# An antibody Fv against a bacterial ILEI/PANDER domain

We begin with an antibody Fv modelled against a bacterial ILEI/PANDER domain-containing protein, with both antibody chains touching the target. Every structure here, and every verdict on whether binding rises, falls or holds, comes from computation rather than measurement.

Target sequence: MAKFKVAHIHEQGNDMIIIPLDSSFNSKTDGQQADAMEAFQIAASSAGLRGAVVLIWKSGSYVKFRGPQQWHPFLKSPGIYQLVMANINKELTIH

Starting design: VH: QVQLVQSGAEVKKPGASVKVSCKASGYTFTDDYINWMRQAPGQGLEWMGWINPPSGDKKYADKFQGRVTFTLDTSISTAYMELSRLRSDDTAVYYCARFDDDLLALDYWGQGTLVTVSS VL: DVVMTQSPLSLPVTLGQPASISCRSSQSNKSKLRKGLLHWYLQKPGQSPQLLIYKISNRASGVPDRFSGSGSGTDFTLKISRVEAEDVGVYYCMQAFYLPYTFGQGTKLEIK

Modelled complex:
């Protein structure tokens, strides 16, 4: 059972479930990251959180993310990781 | 001490291009976005866009799209702004500034570079 | 684009008296992430802008406590409790809620 911090927000007319992850996520393969994305989406939906999941993490000075393509311009913005961390408002449990 | 030092004043003719440099010191250059603004004589401030040093991702304000290019040389902690097809209304002081990830604000500004476009 | 409207545009103040500058955004801030990204800058004569107040009410390093910021929604205020000669210059509010980032027109503070 693992617990994850969540910024569940309404942005630009959309609900987003933004989950900051540990930097070790960067070492996972594309397939492993895709599997994690699916698992987080299922867990978020089961917890009653509306919206699509966005995963965000750091790799050195890089801020990396995975989520719907329509949100990529929003995620490529100054201070986005710090903004997410300042807006944690939910916790998501994955069994 | 954080410092942004810009290249010197330029005089250009309409139709030319200008490239302004912005050399950063006193912090880790790859940590923070570099933003570009301009200020026409006697006027207010106008945001031109930003560049993210580690990725090279950039955003240009729509007004400048197609005429402005932001580039980097991370080996010397320097950002560049190039504005092409200059017109007389591009006469302004051009500033670089960093967007600090902790303050979420433009906290340090360069000294400005006057670009004069005259026929 | 979000238009930031400052009032007044010209502010002559007697030395030692209070001053107040208003800044209004043209749009209600709908971004929950960027809700508080409203900043104030001072551009002293012949200088580049310097950060004065960030995130509505936080004073930047080295800014005297006679400067304070407040506001919410579309309405924001910068106050100077006792104007000093060094406070002369042009004050700008800036929003970082939405792109493009935009500044107010500026308020020129002068000692009368």
């Amino acid at each position: 059972m693992a617990k994850f911090k969540v910024a569940h927000i309404h942005e630009q007319g959309n609900d987003m479930i933004i989950i900051p992850l540990d930097s070790s996520f960067n070492s996972k393969t594309d397939g492993q990251q895709a599997d994690a994305m699916e698992a987080f989406q299922i867990a978020a939906s089961s917890a009653g959180l509306r919206g699509a999941v966005v995963l965000i993490w750091k790799s050195g000075s890089y801020v990396k993310f995975r989520g719907p393509q329509q949100w990529h311009p929003f995620l490529k913005s100054p201070g986005i990781y710090q903004l997410v961390m300042a807006n944690i408002n939910k916790e998501l449990t994955i069994h | 001490q954080v410092q942004l030092v810009q290249s010197g004043a330029e005089v250009k003719k309409p139709g030319a291009s200008v490239k302004v440099s912005c050399k950063a010191s006193g912090y880790t250059f790859t940590d923070d976005y570099i933003n570009w603004m301009r200020q026409a004589p006697g006027q207010g401030l106008e945001w031109m866009g930003w560049i993210n040093p580690p990725s090279g991702d950039k955003k240009y304000a729509d007004k400048f799209q197609g005429r402005v290019t932001f580039t980097l040389d991370t080996s010397i902690s320097t950002a560049y702004m190039e504005l092409s097809r200059l017109r007389s209304d591009d006469t302004a002081v051009y500033y670089c500034a960093r967007f600090d990830d902790d303050l979420l604000a433009l906290d340090y500004w360069g000294q400005g570079t006057l670009v004069t476009v005259s026929s | 684009d979000v238009v930031m409207t400052q009032s007044p545009l010209s502010l002559p103040v007697t030395l030692g008296q209070p001053a107040s500058i208003s800044c209004r955004s043209s749009q209600s801030n709908k971004s929950k992430l960027r809700k508080g990204l409203l900043h104030w800058y001072l551009q002293k004569p012949g200088q580049s802008p310097q950060l004065l107040i960030y995130k509505i009410s936080n004073r930047a390093s080295g800014v005297p406590d006679r400067f304070s910021g407040s506001g919410s929604g579309t309405d924001f205020t910068l106050k100077i409790s006792r104007v000093e000669a060094e406070d002369v210059g042009v004050y700008y509010c800036m929003q970082a809620f939405y792109l493009p980032y935009t500044f107010g027109q500026g308020t020129k503070l002068e000692i009368k």

Numbering is sequential along each chain, with no antibody scheme applied. Heavy-chain Tyr33, Trp50, Asp57, Phe99, Asp101 and Leu104 surround the target's Lys76 to Gly79 stretch, while heavy-chain Thr30, Asp31, Pro54 and Ser55 meet its Ser61 and Tyr62. Light-chain Leu33 lies in a largely hydrophobic patch formed by target Ile9, Phe74, Leu83 and Asn87. Nearby, light-chain Ser31 and Arg34 hydrogen-bond to target Glu11 and Ser77, respectively.

Each variant is built from, and compared with, the best design so far, which we call the reference.

## The heavy chain at target Pro78 and Tyr62

With heavy-chain Tyr33Glu, computed binding goes down sharply. The tyrosine rests against target Ser77 and Pro78 and hydrogen-bonds to the Ser77 backbone. The variant cannot be placed reliably, so we can only infer that a carboxylate is a poor replacement for that ring.

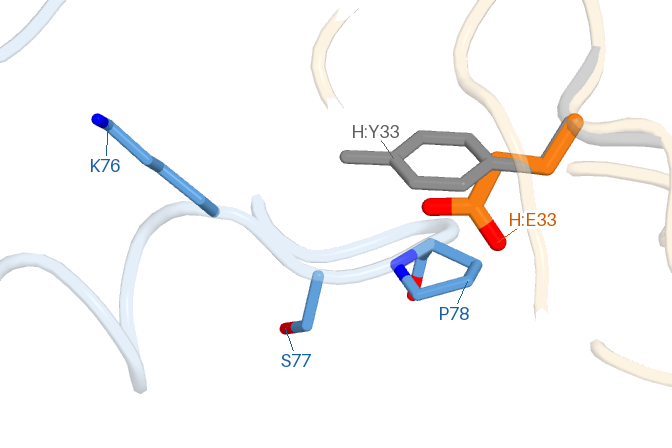
Heavy-chain Tyr33Glu overlaid on the reference pose, with the old side chain gray, the new one orange, and target Lys76, Ser77 and Pro78 blue. These views use one predicted model apiece and draw its polar contacts as dashes; some don't hold up in repeat predictions, and the text doesn't count them.

Heavy-chain Tyr33Met is expected to hurt badly, and it too yields no trustworthy binding geometry. Methionine is nonpolar, which suggests that target Ser77 and Pro78 favor a flat aromatic face over hydrophobicity alone.

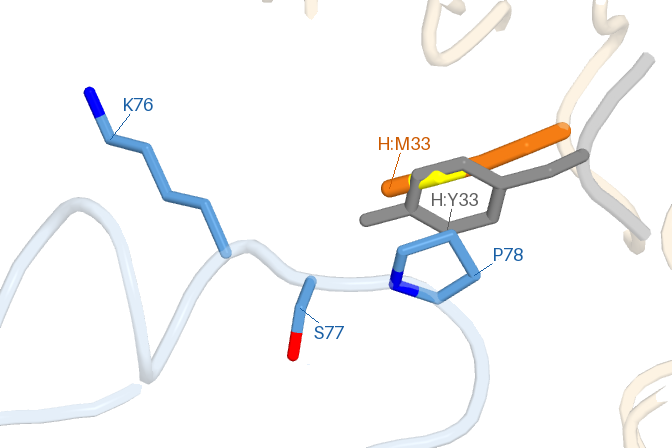
Heavy-chain Tyr33Met beside target Lys76, Ser77 and Pro78.

Heavy-chain Ser55Trp makes the modelled interaction much weaker. Serine sits against target Tyr62, where an indole may be too bulky, although the variant's pose is too uncertain to show this.

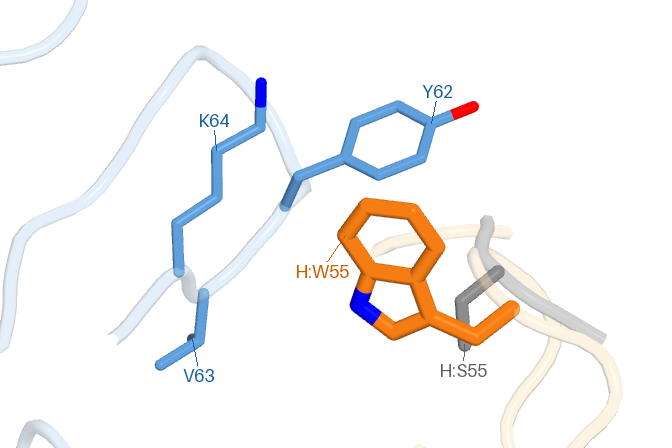
Heavy-chain Ser55Trp with target Tyr62, Val63 and Lys64.

## The hydrophobic patch and the heavy-chain loops

Heavy-chain Tyr33Phe + light-chain Leu33Ile is predicted to improve binding, and both substitutions enter the reference. Phenylalanine gives up the hydroxyl's hydrogen bond but keeps a ring against target Ser77 and Pro78. Isoleucine holds the hydrophobic patch, reaches target Val84, and bonds through its backbone to target Glu11. This pair alone cannot tell us which substitution deserves the credit.

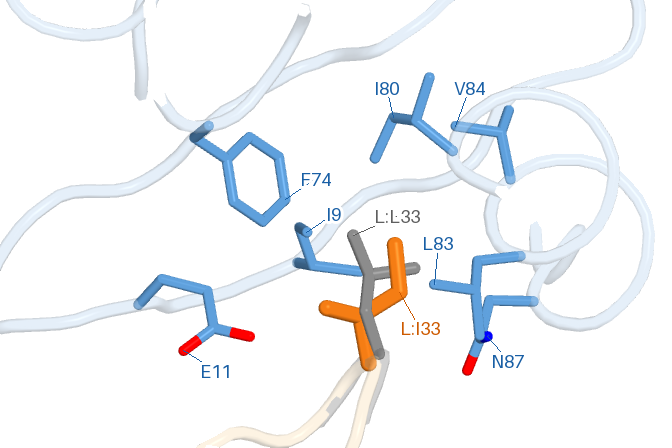
Light-chain Leu33Ile among target Ile9, Glu11, Phe74, Leu83, Val84 and Asn87.

For heavy-chain Ser55Val + Asp102Thr, computed binding drops steeply. Valine presses on target Tyr62, which serine only grazes in this reference, and threonine loses aspartate's faint contact with target Gln82. These small shifts do not explain so large a loss.

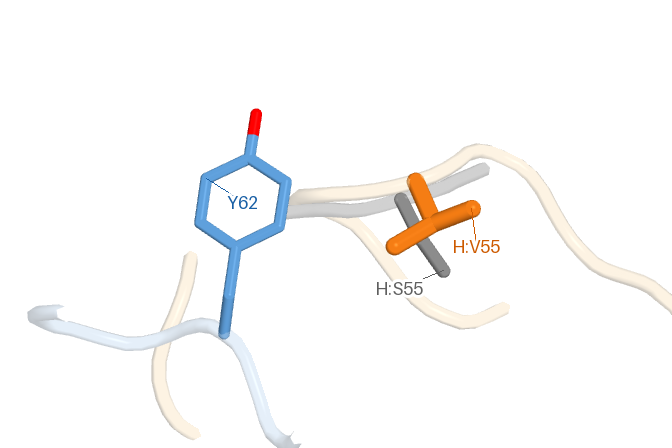
Heavy-chain Ser55Val next to target Tyr62.

With heavy-chain Asp101Asn, the modelled interaction gets stronger, and we carry the substitution forward. Asparagine keeps the hydrogen bond to the backbone of target Gly79 and also settles against target Gln82. Since the shape hardly changes, removing the negative charge is a plausible cause.

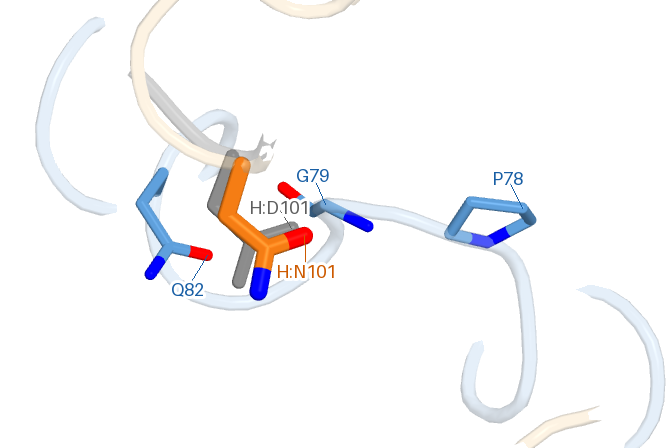
Heavy-chain Asp101Asn with target Pro78, Gly79 and Gln82.

## CDR-L1 along target Ile9 to Gln12

Light-chain Lys32Asp leaves computed binding about the same, so lysine stays. The lysine only brushes target His10, Glu11 and Asn87, whereas aspartate lies against target Ile9 and His10 and hydrogen-bonds to the His10 backbone. Notice that added contacts need not mean a better prediction.

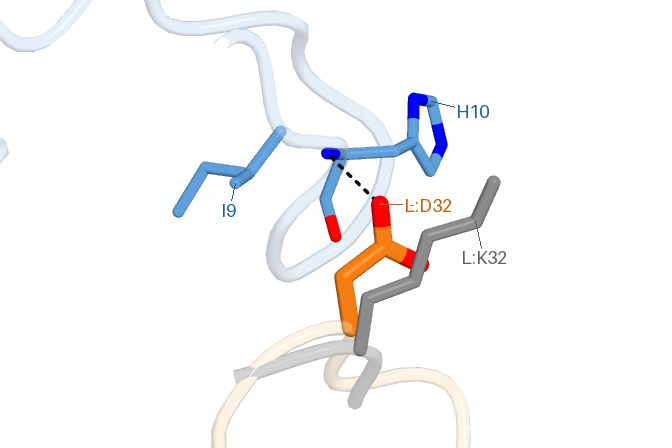
Light-chain Lys32Asp beside target Ile9 and His10.

Light-chain Lys32Thr is expected to help, and it joins the reference. Threonine hydrogen-bonds to target Glu11, and its neighbors adjust. Light-chain Ser31 trades its own bond to Glu11 for a backbone-to-backbone bond with target Gln12. Light-chain Ile33 regains its backbone bond to Glu11, absent from the preceding reference, and light-chain Tyr98 comes to rest on Gln12. A short hydroxyl side chain seems to align the whole loop with the target.

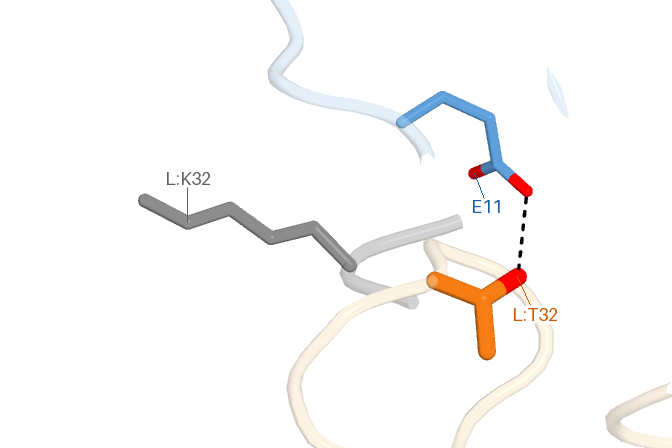
Light-chain Lys32Thr near target Glu11, with the earlier binder overlaid on the new pose.

Light-chain Ile33Leu is predicted to impair binding. Leucine covers the same patch but loses the backbone bond to target Glu11. Light-chain Thr32 shifts to target Ile9 and His10, light-chain Ser31 returns to Glu11, and the contacts with target Gln12 disappear. Here we see isoleucine's contribution in isolation, perhaps because its branching near the backbone steadies the loop.

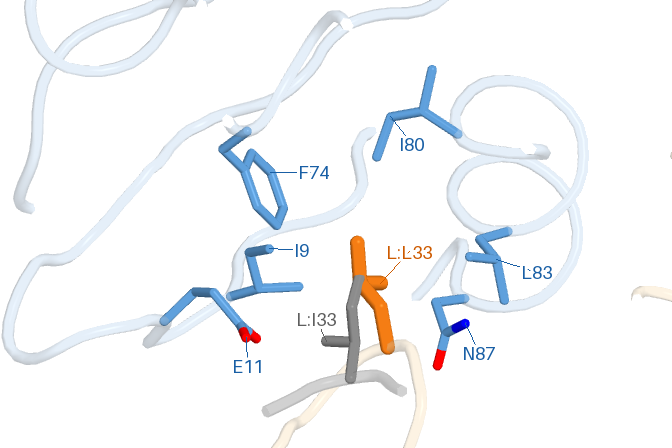
Light-chain Ile33Leu among target Ile9, Glu11, Phe74, Ile80, Leu83 and Asn87.

## Contacts across both chains

Under heavy-chain Phe33Tyr + light-chain Thr32Arg, the modelled interaction gets far weaker. Tyrosine retains the ring contacts and bonds to the backbone of target Lys76. Arginine leans on target His10 and bonds to target Glu11 through its own backbone, while light-chain Ser31 and Tyr98 let go of target Gln12. The disturbed light-chain loop is a reasonable suspect, but the two effects are not separated here.

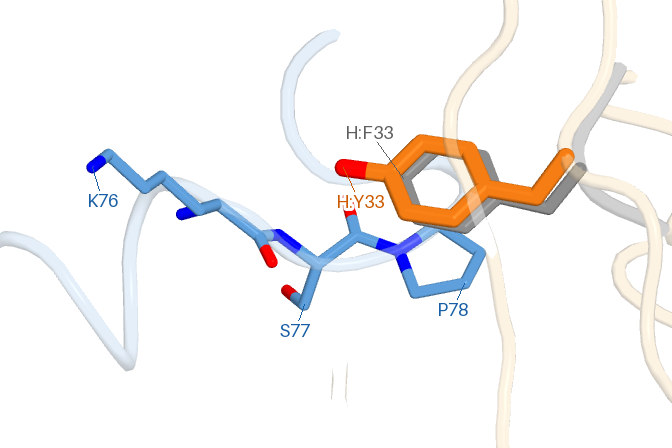
Heavy-chain Phe33Tyr with target Lys76, Ser77 and Pro78.

Heavy-chain Pro54Ala + light-chain Tyr98Gln is expected to make little difference, and neither is kept. Alanine preserves proline's contacts with target Ser61 and Tyr62, including the backbone hydrogen bond. Glutamine loses tyrosine's contact with target Gln12, which may therefore be dispensable. Meanwhile, light-chain Arg34 gains a bond to the backbone of target Pro78, and heavy-chain Trp50 slips off target Ser77.

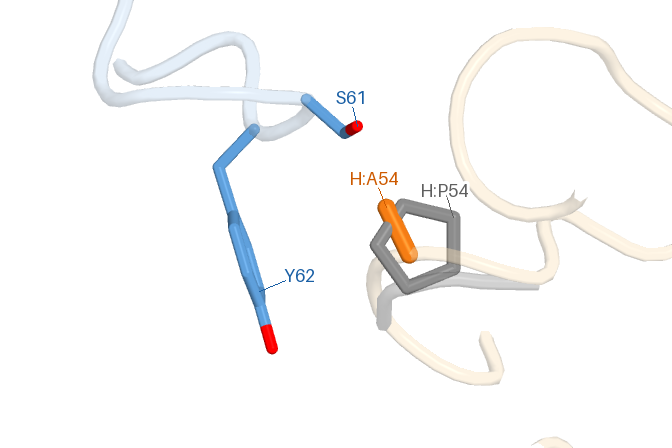
Heavy-chain Pro54Ala beside target Ser61 and Tyr62.

Light-chain Ile33Arg sends computed binding far down. No dependable pose emerges, but placing a charge where isoleucine meets target Ile9, Phe74 and Leu83 is probably costly.

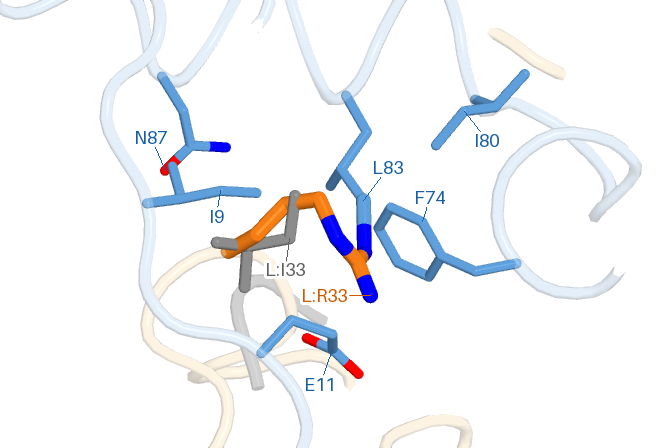
Light-chain Ile33Arg among target Ile9, Glu11, Phe74, Ile80, Leu83 and Asn87.

Light-chain Thr32Arg on its own is expected to hurt. You might anticipate a salt bridge to target Glu11, yet arginine merely skims it, along with target His10 and Asn87. Threonine's hydrogen bond goes, as do the backbone bonds of light-chain Ser31 and Ile33 and the contact made by light-chain Tyr98.

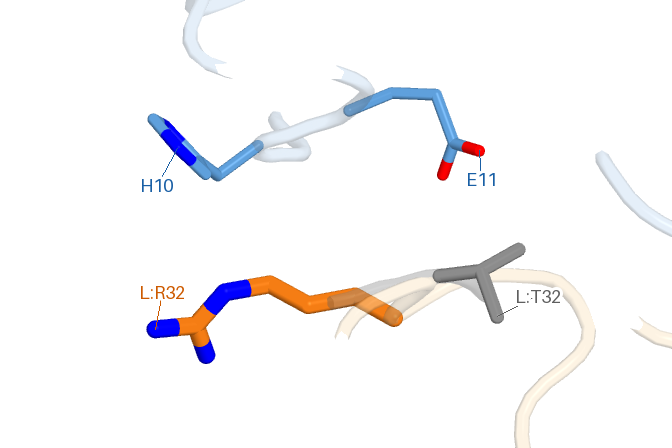
Light-chain Thr32Arg near target His10 and Glu11.

With heavy-chain Phe99His + light-chain Thr32Lys, computed binding goes down. Histidine still lies against target Pro78, but lysine hardly engages target His10 or Glu11, and the same neighboring light-chain contacts are lost. The resemblance to arginine points toward the lysine, without clearing the histidine.

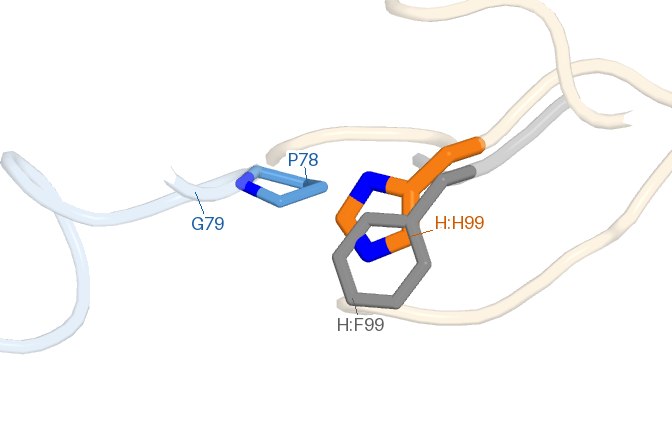
Heavy-chain Phe99His with target Pro78 and Gly79.

## Around CDR-H2 and CDR-H3

Heavy-chain Ser55Leu weakens the modelled interaction. Leucine makes fuller contact with target Tyr62 than serine does, but heavy-chain Asp57 comes away from target Lys76. Together with the tryptophan and valine variants, this suggests that the loop accommodates extra bulk poorly here.

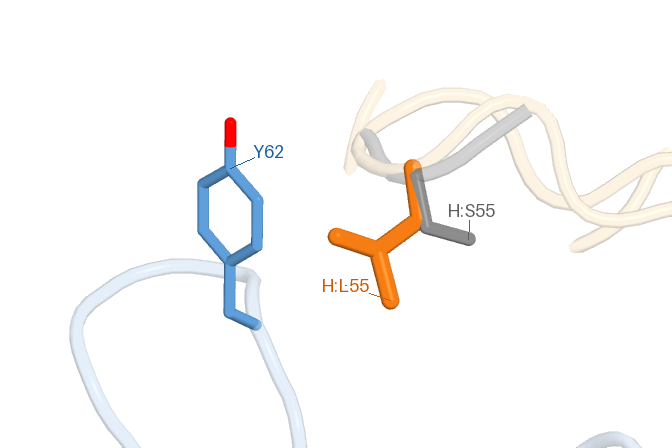
Heavy-chain Ser55Leu next to target Tyr62.

For heavy-chain Asn101Lys, predicted binding holds about level, and asparagine remains. Lysine loses the bond to the backbone of target Gly79 but stays against target Gln82. That fits the idea that avoiding a negative charge matters more than this hydrogen bond.

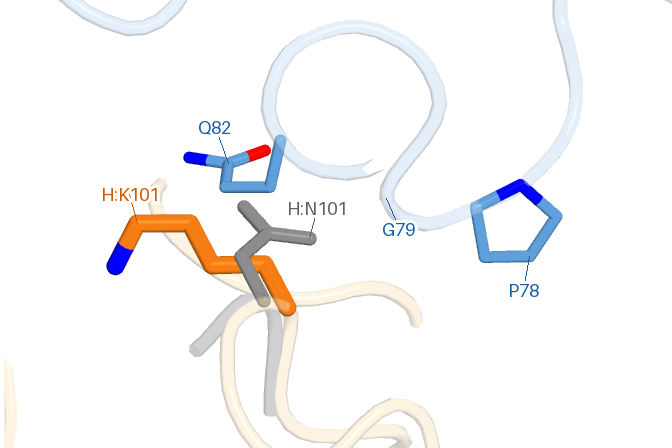
Heavy-chain Asn101Lys with target Pro78, Gly79 and Gln82.

Heavy-chain Trp50Tyr leaves the modelled interaction essentially unchanged, so the reference stands. The smaller ring no longer reaches target Ser77 but still covers target Pro78, which appears to be enough.

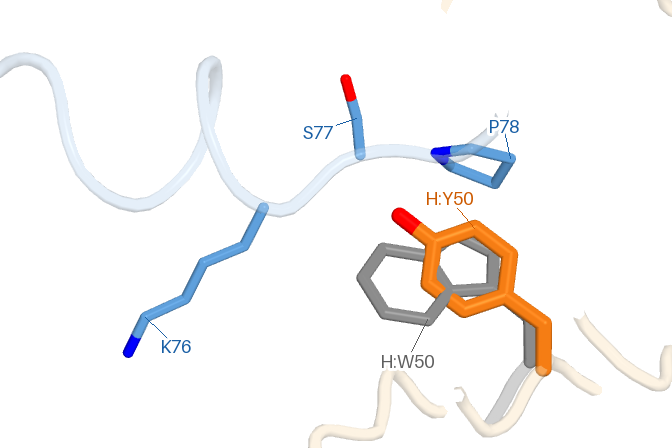
Heavy-chain Trp50Tyr beside target Lys76, Ser77 and Pro78.

Heavy-chain Asp57Leu + light-chain Tyr98Arg is predicted to impair binding. Leucine still touches target Lys76 but offers no complementary charge, and arginine finds no lasting partner in place of target Gln12. Heavy-chain Trp50 leaves target Ser77, and light-chain Arg34 bonds to the backbone of target Pro78. Those shifts also accompany the harmless pair containing light-chain Tyr98Gln, so altered charge at either substituted position seems a likelier cause.

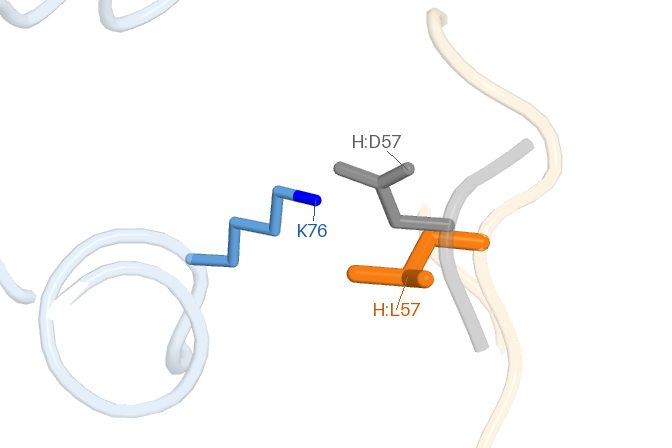
Heavy-chain Asp57Leu next to target Lys76.

## The whole interface

The best design overall carries heavy-chain Tyr33Phe + Asp101Asn and light-chain Lys32Thr + Leu33Ile. Its computed binding is far above that of the start, and its interface is predicted with confidence.

Final design: VH: QVQLVQSGAEVKKPGASVKVSCKASGYTFTDDFINWMRQAPGQGLEWMGWINPPSGDKKYADKFQGRVTFTLDTSISTAYMELSRLRSDDTAVYYCARFDNDLLALDYWGQGTLVTVSS VL: DVVMTQSPLSLPVTLGQPASISCRSSQSNKSTIRKGLLHWYLQKPGQSPQLLIYKISNRASGVPDRFSGSGSGTDFTLKISRVEAEDVGVYYCMQAFYLPYTFGQGTKLEIK

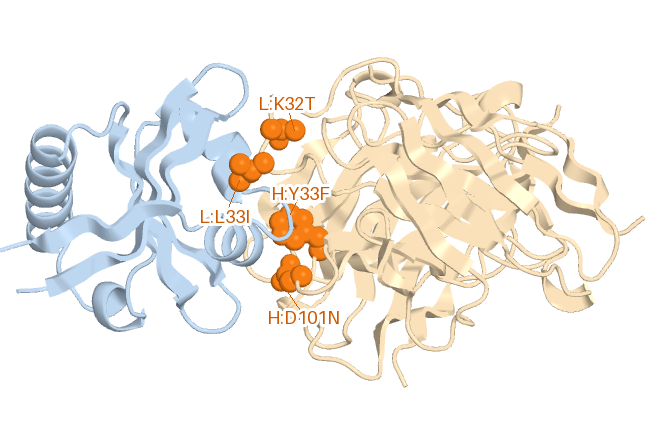
The final complex, with the target pale blue, the binder pale orange, and side chains that differ from the start as orange spheres.

So what does this target want? On the light chain, the predictions favor isoleucine at 33, seated among target Ile9, Phe74 and Leu83, and threonine at 32, bonded to target Glu11. Together these appear to let the loop's backbone engage the target. Long, positively charged side chains fare worse at 32, arginine fares much worse at 33, and even leucine falls short there.

On the heavy chain, the predictions favor aromatic rings around target Pro78: phenylalanine at 33 and 99, and tryptophan or tyrosine at 50. They prefer asparagine or lysine to aspartate at 101, and a small serine at 55. Keeping aspartate at 57, beside target Lys76, looks prudent, although it is never tested alone. They argue against glutamate or methionine at 33, and against bulk at 55, even when that bulk adds contact with the target.